The target was cytidylate kinase from candidate division WS6 bacterium 34_10.

Target sequence: MERKERDSSKGYLFVVGGPGGSGCSVISRMLAKRFNLRLIYAGKLFRDAVRKRGYEDFEDFYTSSNKESLLDLDREVDRRLIQESNGQDLLFDSKAFAGIAHIKDIPCTVRIWLTASLNVRALRHLGKQEVEGKGFFERFRMYMRERKNLKKRWKLDKERYFKLYGVDYTKPELYNDIVIDSSNMNEEETFNLILKKLENGQYLKK

Starting nanobody, numbered sequentially along the chain: DVQLQASGGGSVQAGGSLRLSCVASQNISSFPHMGWYRQVPGSQRERVALITAVGGFYAGSVEGRFTISRDNAKNSIYLQMNNLKPEDSAVYYCRAYGTGSYWGQGTQVTVSS

Computed backbone of the complex, before any changes:
């Protein structure tokens, strides 16, 4: 697919996104280390902006504010990421940036989308340490709660970015160069598949 | 399988206006996004406008002068180009984003100084 080319003097700009629990954070760190990229977490920018407004976290902000305030926060984070995209050798870990880049015609080296089934995402997001030492029924309840939270959060994210830009995140292939379902792969397998697709697609230097 | 037909190009003097049309062979409501690109010989195609469900988005060089619009009943998108400049001279192409990516044939726009 023909996309606007990134200025080679700026080096790489990788974009990694996906719904929560898809393994984006781990893959982003692995890719950033492998290619010597400065990693920017959109989630951190978002949390920092929430705290700057006097709220403890997203849930506090979401329950205490209105929908327009949330969209203003999204616009602030998006503006910051767009500004950062002019920098050198970057990786953005962002649910939204591939769509923003499509909308704003921002050149990227490669845009990567990671997904997994809701069940797998819930297990990954819950983490081993949070469930260690708990009985079967409590672990099941924690898992089901996590599953609900991820589904709810993903629906809200989709609605917000559709309202801002008309981006349809049910079709990530519209905005991304590489789309991987990692439901049946561990992080190392997923990373190696990404490296293979990067080489085959000639996104780097060729 | 999907065909896009761009038309409406021509020659105008600087400051003039043109309206480009792009007709699709199938229902454009199935395309979440559609856009207009332009190409000067020897250069890469550049996007000038994109339309989504919430409106149009524009390259900085054409913002305020160009307006993209969509008419689902006519299976068409349009590009209204006002206050044209010589640097707007190019072959203009329409594009649809769906299951795949589809391009129309180009229509030439020439703006004389």
């Amino acid at each position: 697919m023909e996309r606007k080319e990134r200025d080679s003097s700026k080096g790489y700009l990788f974009v990694v996104g996906g719904p929560g629990g898809s393994g984006c954070s781990v893959i982003s760190r692995m890719l950033a280390k492998r290619f010597n990229l400065r990693l920017i977490y959109a989630g951190k920018l978002f949390r920092d902006a929430v705290r700057k407004r006097g709220y403890e976290d997203f849930e506090d902000f979401y329950t205490s504010s209105n929908k327009e305030s949330l969209l203003d926060l999204d616009r602030e984070v998006d503006r910051r990421l767009i500004q950062e995209s002019n920098g050198q050798d970057l990786l953005f870990d962002s649910k939204a940036f591939a769509g923003i880049a499509h909308i704003k015609d921002i050149p990227c080296t490669v845009r990567i989308w990671l997904t997994a089934s809701l069940n797998v995402r819930a297990l990954r997001h819950l983490g081993k340490q949070e469930v260690e030492g708990k009985g079967f029924f409590e672990r099941f309840r924690m898992y089901m709660r996590e599953r609900k939270n991820l589904k709810k959060r993903w629906k809200l994210d989709k609605e917000r970015y559709f309202k801002l830009y008309g981006v349809d995140y049910t079709k990530p292939e519209l905005y991304n160069d590489i789309v991987i379902d990692s439901s049946n792969m561990n992080e190392e397998e997923t990373f190696n598949l990404i490296l293979k697709k990067l080489e085959n697609g000639q996104y780097l230097k060729k | 399988d999907v065909q896009l037909q761009a038309s409406g190009g021509g020659s105008v003097q600087a400051g003039g206006s043109l309206r480009l049309s792009c007709v699709a062979s199938q229902n454009i409501s199935s395309f979440p996004h559609m856009g207009w690109y332009r190409q000067v010989p020897g250069s890469q195609r550049e996007r000038v406008a994109l339309i989504t469900a919430v409106g149009g988005f524009y390259a900085g060089s054409v913002e305020g002068r160009f307006t993209i619009s969509r008419d689902n009943a006519k299976n068409s998108i349009y590009l209204q180009m006002n206050n044209l400049k010589p640097e707007d001279s190019a072959v203009y192409y329409c594009r649809a984003y769906g299951t795949g990516s589809y391009w129309g044939q180009g229509t030439q726009v020439t703006v004389s100084s």

All structures were modeled, so every effect on binding described here is a prediction rather than a measurement.

## Round 1: T52W

The first swap replaced T52 in the binder's CDR2, which hydrogen-bonded to the backbone of target Y165. Predicted binding was greatly reduced, and the starting design remained the parent sequence. No reliable complex emerged with tryptophan. Its large ring system probably could not fit where a small hydroxyl-bearing side chain had approached the target's main chain.

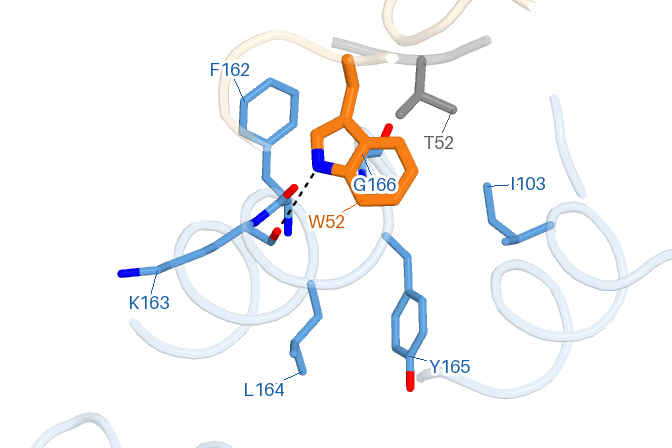
T52W is shown near target F162, Y165 and G166, with the old side chain gray, the new one orange and target residues blue. The close-ups each come from a single predicted structure, whose polar contacts are dashed; some don't hold up in repeat predictions, and the text doesn't count them.

## Round 2: P32R

In CDR1, P32 rested against target L174 before being exchanged for arginine. This reduced predicted binding and was not kept. R32 formed a salt bridge with target D168, and binder W103 gained contact with target E2. However, the arginine gave up L174 and brought its positive charge close to target K171, costs that plausibly outweighed the new ion pair.

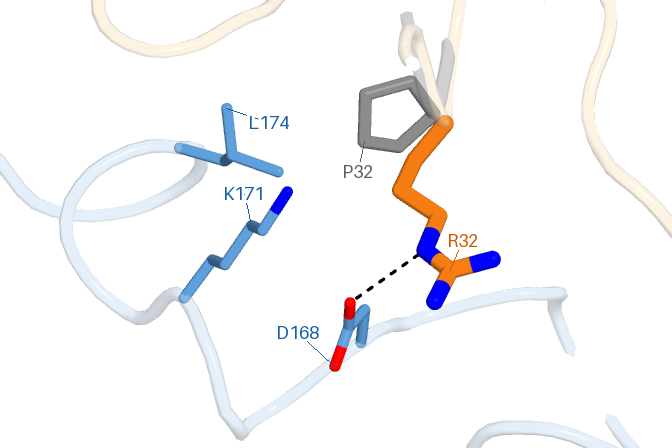
P32R is shown with target D168, K171 and L174.

## Round 3: L50S

Serine was substituted for L50, a CDR2 residue lying against target I103. The result was a large reduction in predicted binding, so leucine stayed. The variant could not be placed on the target with confidence. Leucine and isoleucine make a natural hydrophobic pair, and a short, polar serine likely left I103 poorly covered.

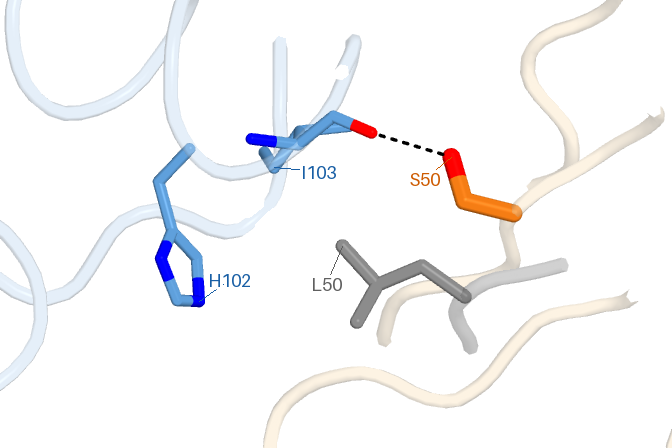
L50S is shown beside target H102 and I103.

## Round 4: S101T

S101 in CDR3 had no consistent contact with the target and was changed to threonine. Predicted binding improved, and the variant became the parent sequence. T101 only grazed target E2, too little to explain the gain. The added methyl group may have steadied the loop, but that remained conjecture.

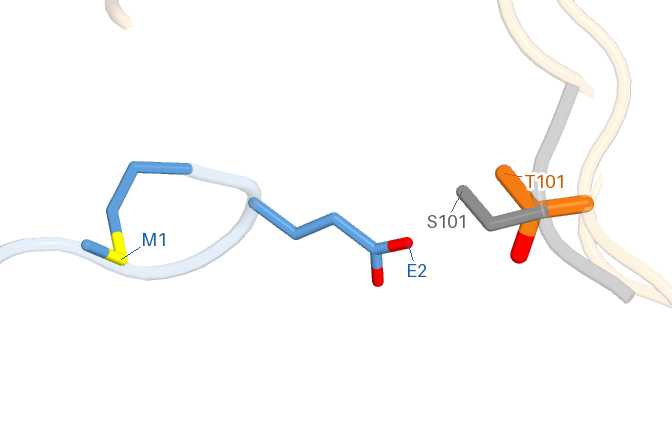
S101T is shown near target M1 and E2.

## Round 5: H33Y

This swap altered H33 in CDR1, which hydrogen-bonded to target H102, Y175 and the backbone of G166, and also leaned against Y175. With tyrosine, predicted binding was sharply reduced, and the swap was discarded. Modeling found no dependable binding arrangement. Tyrosine is longer than histidine and lacks its ring nitrogens, so it probably could not fit among the same partners.

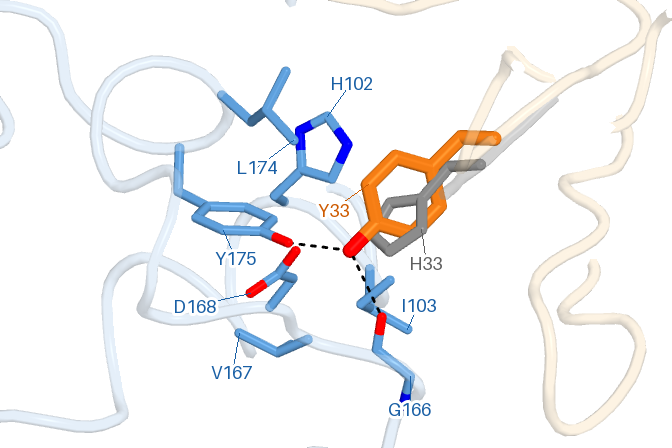
H33Y is shown among target residues including H102, G166 and Y175.

## Round 6: F57H

F57 in CDR2, whose ring contacted target I103 and Y165, was replaced by histidine. The parent sequence was retained because predicted binding was reduced. H57 touched only I103, and binder T52 lost its hydrogen bond to the target's Y165 backbone, although binder P32 gained contact with target D168. A smaller, more polar ring may have suited this hydrophobic surface less well and loosened the neighboring part of CDR2.

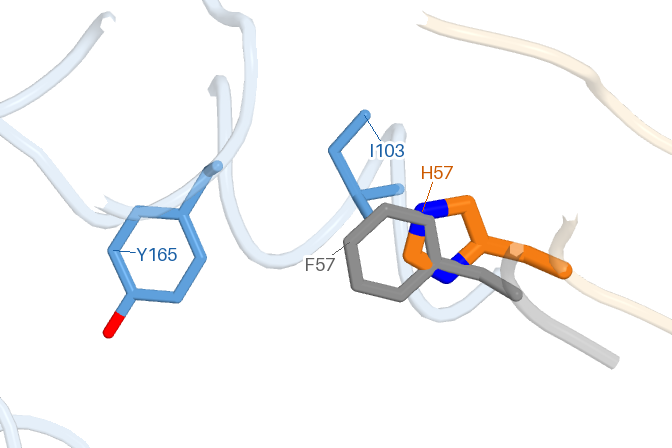
F57H is shown with target I103 and Y165.

## Round 7: G55I

Isoleucine was introduced at G55, a CDR2 position without a persistent target contact. Predicted binding was severely reduced, and glycine was kept. The modeled complex became uncertain, and no lost contact could account for it. Glycine permits backbone angles that branched residues resist, so isoleucine may have distorted the loop or simply crowded the target.

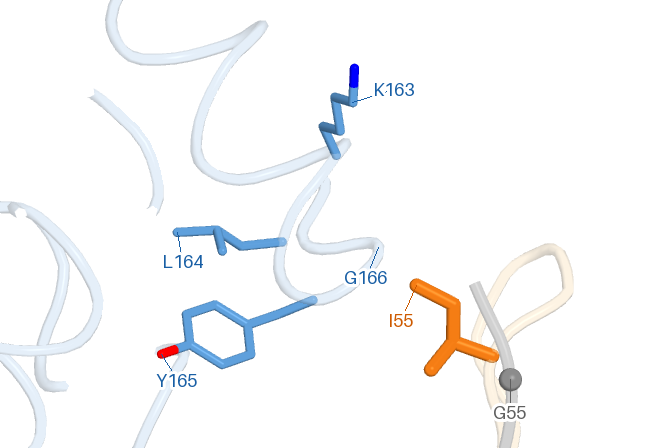
G55I is shown alongside target K163, L164, Y165 and G166.

## Round 8: P32T

P32, the CDR1 residue adjoining target L174, was next changed to threonine. The swap improved predicted binding and joined S101T in the parent sequence. T32 touched both L174 and D168 of the target. Binder H33 gained close contact with target H102 while losing its hydrogen bonds to Y175 and the G166 backbone. Unlike arginine, threonine preserved the L174 contact and put no charge near K171, which likely explained their different outcomes.

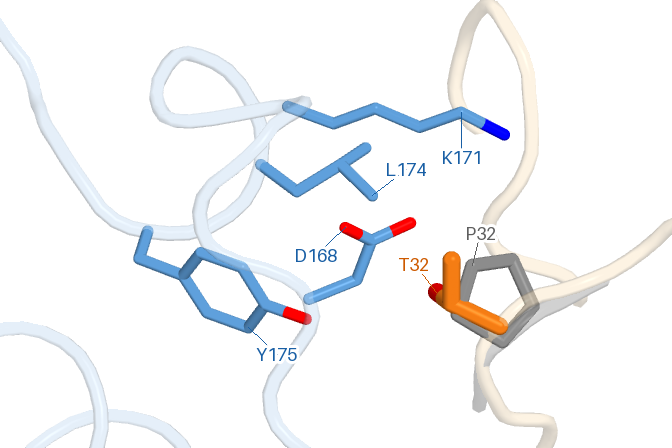
P32T is shown with target D168, K171, L174 and Y175.

## Round 9: F57Y

Here a hydroxyl was added to the CDR2 ring that contacted target I103 and Y165. Predicted binding was essentially unchanged, and the parent sequence kept phenylalanine. Y57 held on to I103 but not Y165. Since histidine had done the same and fared worse, the Y165 contact itself appeared dispensable, and a full-sized aromatic ring against I103 seemed to matter more.

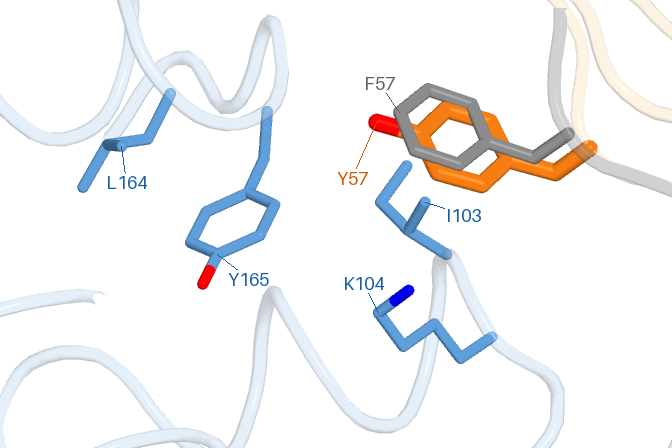
F57Y is shown near target I103, K104, L164 and Y165.

## Round 10: H33Y

H33Y was tried again, now beside T32. In this setting the CDR1 histidine hydrogen-bonded to target H102 and lay against both H102 and Y175. Once more, predicted binding was greatly reduced and the swap was dropped. As before, no credible complex was obtained. The same result from two different hydrogen-bonding patterns suggested that tyrosine's size was the obstacle, more than the loss of one particular bond.

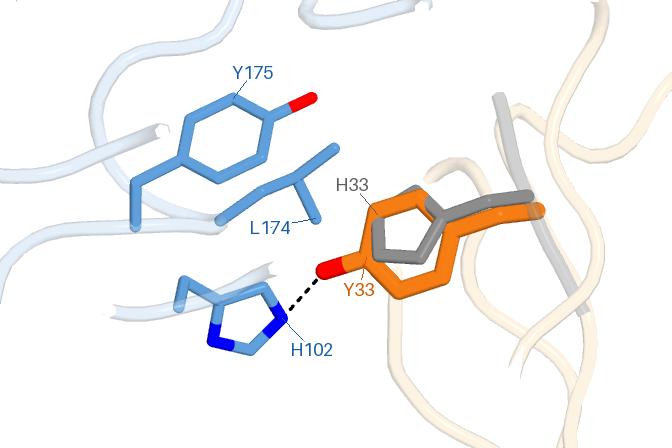
H33Y is shown with target H102, L174 and Y175.

## Round 11: Y97E

Y97 in CDR3, which sat against target H102 and L174, was exchanged for glutamate. An improvement in predicted binding made this variant the new parent sequence. E97 hydrogen-bonded to H102 while still touching L174. Binder H33 released H102 and regained its bond to target Y175, and binder T32 formed one to target K171. Glutamate probably suited the site because its carboxylate could accept a hydrogen bond from histidine while its methylene groups could lie against leucine.

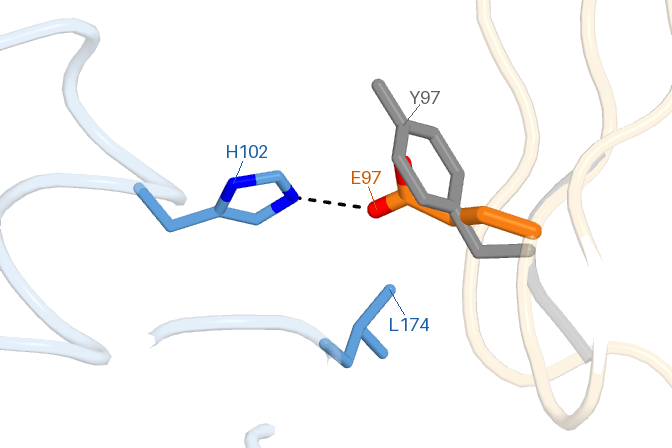
Y97E is shown between target H102 and L174.

## Round 12: A53Y

The methyl group of A53 in CDR2 touched target F162, and this swap put a tyrosine in its place. Predicted binding was reduced, so alanine remained. Y53 still contacted F162 but found no additional partner, while binder E97 lost touch with target L174. That loss in another loop suggested that the bulky ring had shifted how the nanobody sat.

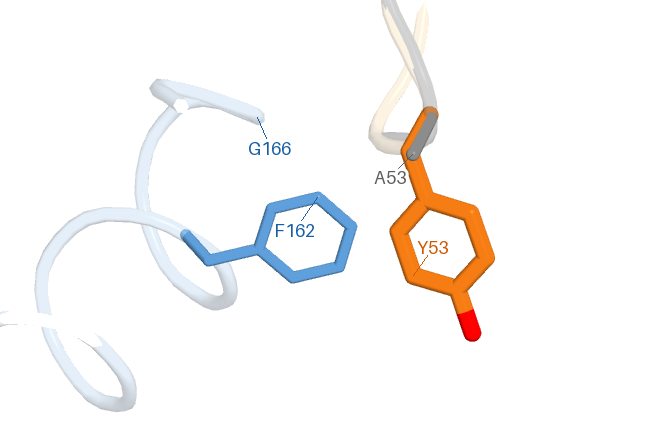
A53Y is shown near target F162 and G166.

## Round 13: E97V

Valine replaced E97, the CDR3 residue that hydrogen-bonded to target H102 and contacted L174. A large reduction in predicted binding followed, and the parent sequence stood. The variant had no well-defined position on the target. Losing the hydrogen bond was unlikely to be the whole reason, since tyrosine had managed without it. Valine was probably also too short to span H102 and L174.

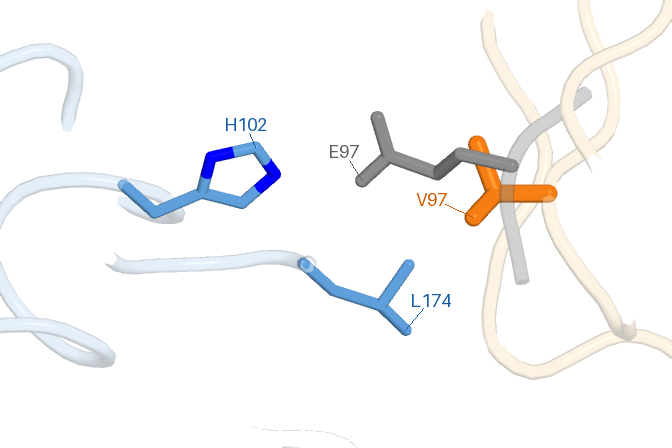
E97V is shown with target H102 and L174.

## Round 14: F57S

F57 in CDR2, by then contacting only target I103, was changed to serine. This strongly reduced predicted binding and was not carried forward. No trustworthy complex could be modeled. Tyrosine had been tolerated here, histidine less so and serine least, a trend consistent with I103 needing a broad, largely nonpolar surface against it.

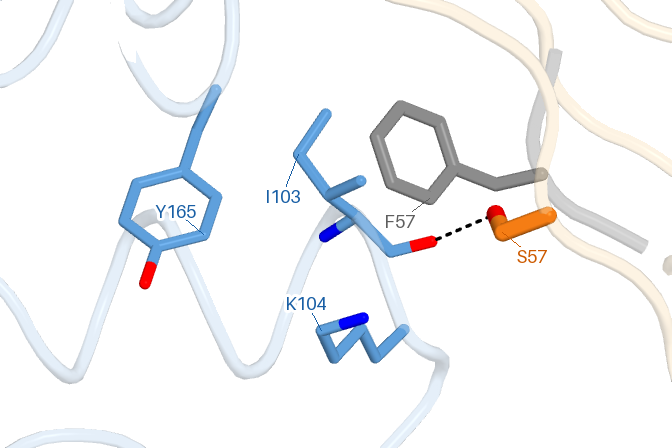
F57S is shown near target I103, K104 and Y165.

## Round 15: A53V

A53, the CDR2 neighbor of target F162, was enlarged to valine. Predicted binding was reduced, leaving the parent sequence as it was. V53 maintained the F162 contact, but binder T52 lost its hydrogen bond to the target's Y165 backbone and binder E97 again parted from target L174. With both valine and tyrosine disturbing contacts elsewhere, the site appeared to have little room beyond a methyl group.

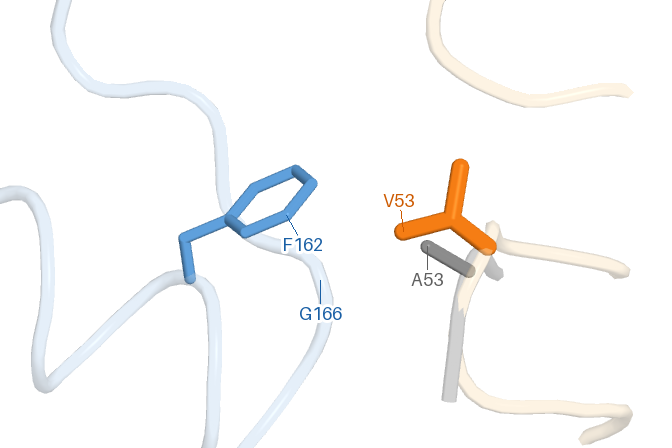
A53V is shown beside target F162 and G166.

## The resulting design

The best design carried P32T, Y97E and S101T. Its predicted binding was greatly improved over the starting nanobody, and its interface was modeled with confidence.

Final sequence: DVQLQASGGGSVQAGGSLRLSCVASQNISSFTHMGWYRQVPGSQRERVALITAVGGFYAGSVEGRFTISRDNAKNSIYLQMNNLKPEDSAVYYCRAEGTGTYWGQGTQVTVSS

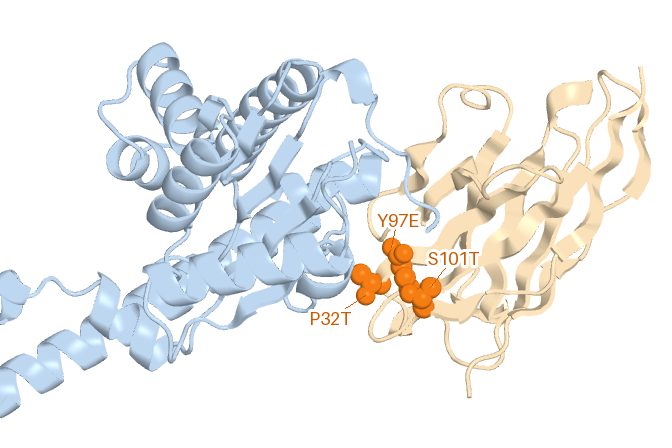
The final complex is shown with the target pale blue, the binder pale orange and the side chains that differ from the start as orange spheres.

## What the predictions favored

Around target I103, the predictions favored substantial hydrophobic side chains: leucine at binder position 50 and phenylalanine or tyrosine at 57. Serine at either position was highly unfavorable. Along the target's F162 to G166 stretch, they favored a compact CDR2, with T52 bonding to the Y165 backbone, A53 touching F162 and glycine at 55. Every enlargement tried at those positions reduced predicted binding.

Near target H102, K171, L174 and Y175, the preference was for polar groups that also fitted closely. Binder T32 bonded to K171, H33 to Y175 and E97 to H102, with T32 and E97 both contacting L174. Threonine was also preferred at binder position 101, for reasons the contacts did not reveal. Binder R47 bonded to the backbone of target H102 and I103, V54 touched target Y165 and G166, and Y37 and W103 met target E2, but none of these binder residues was varied.

Overall, the predictions favored keeping I103 covered, keeping positions 52, 53 and 55 small, and adding hydrogen bonds without surrendering L174. They disfavored a positive charge at 32, a larger ring at 33 and a short nonpolar side chain at 97.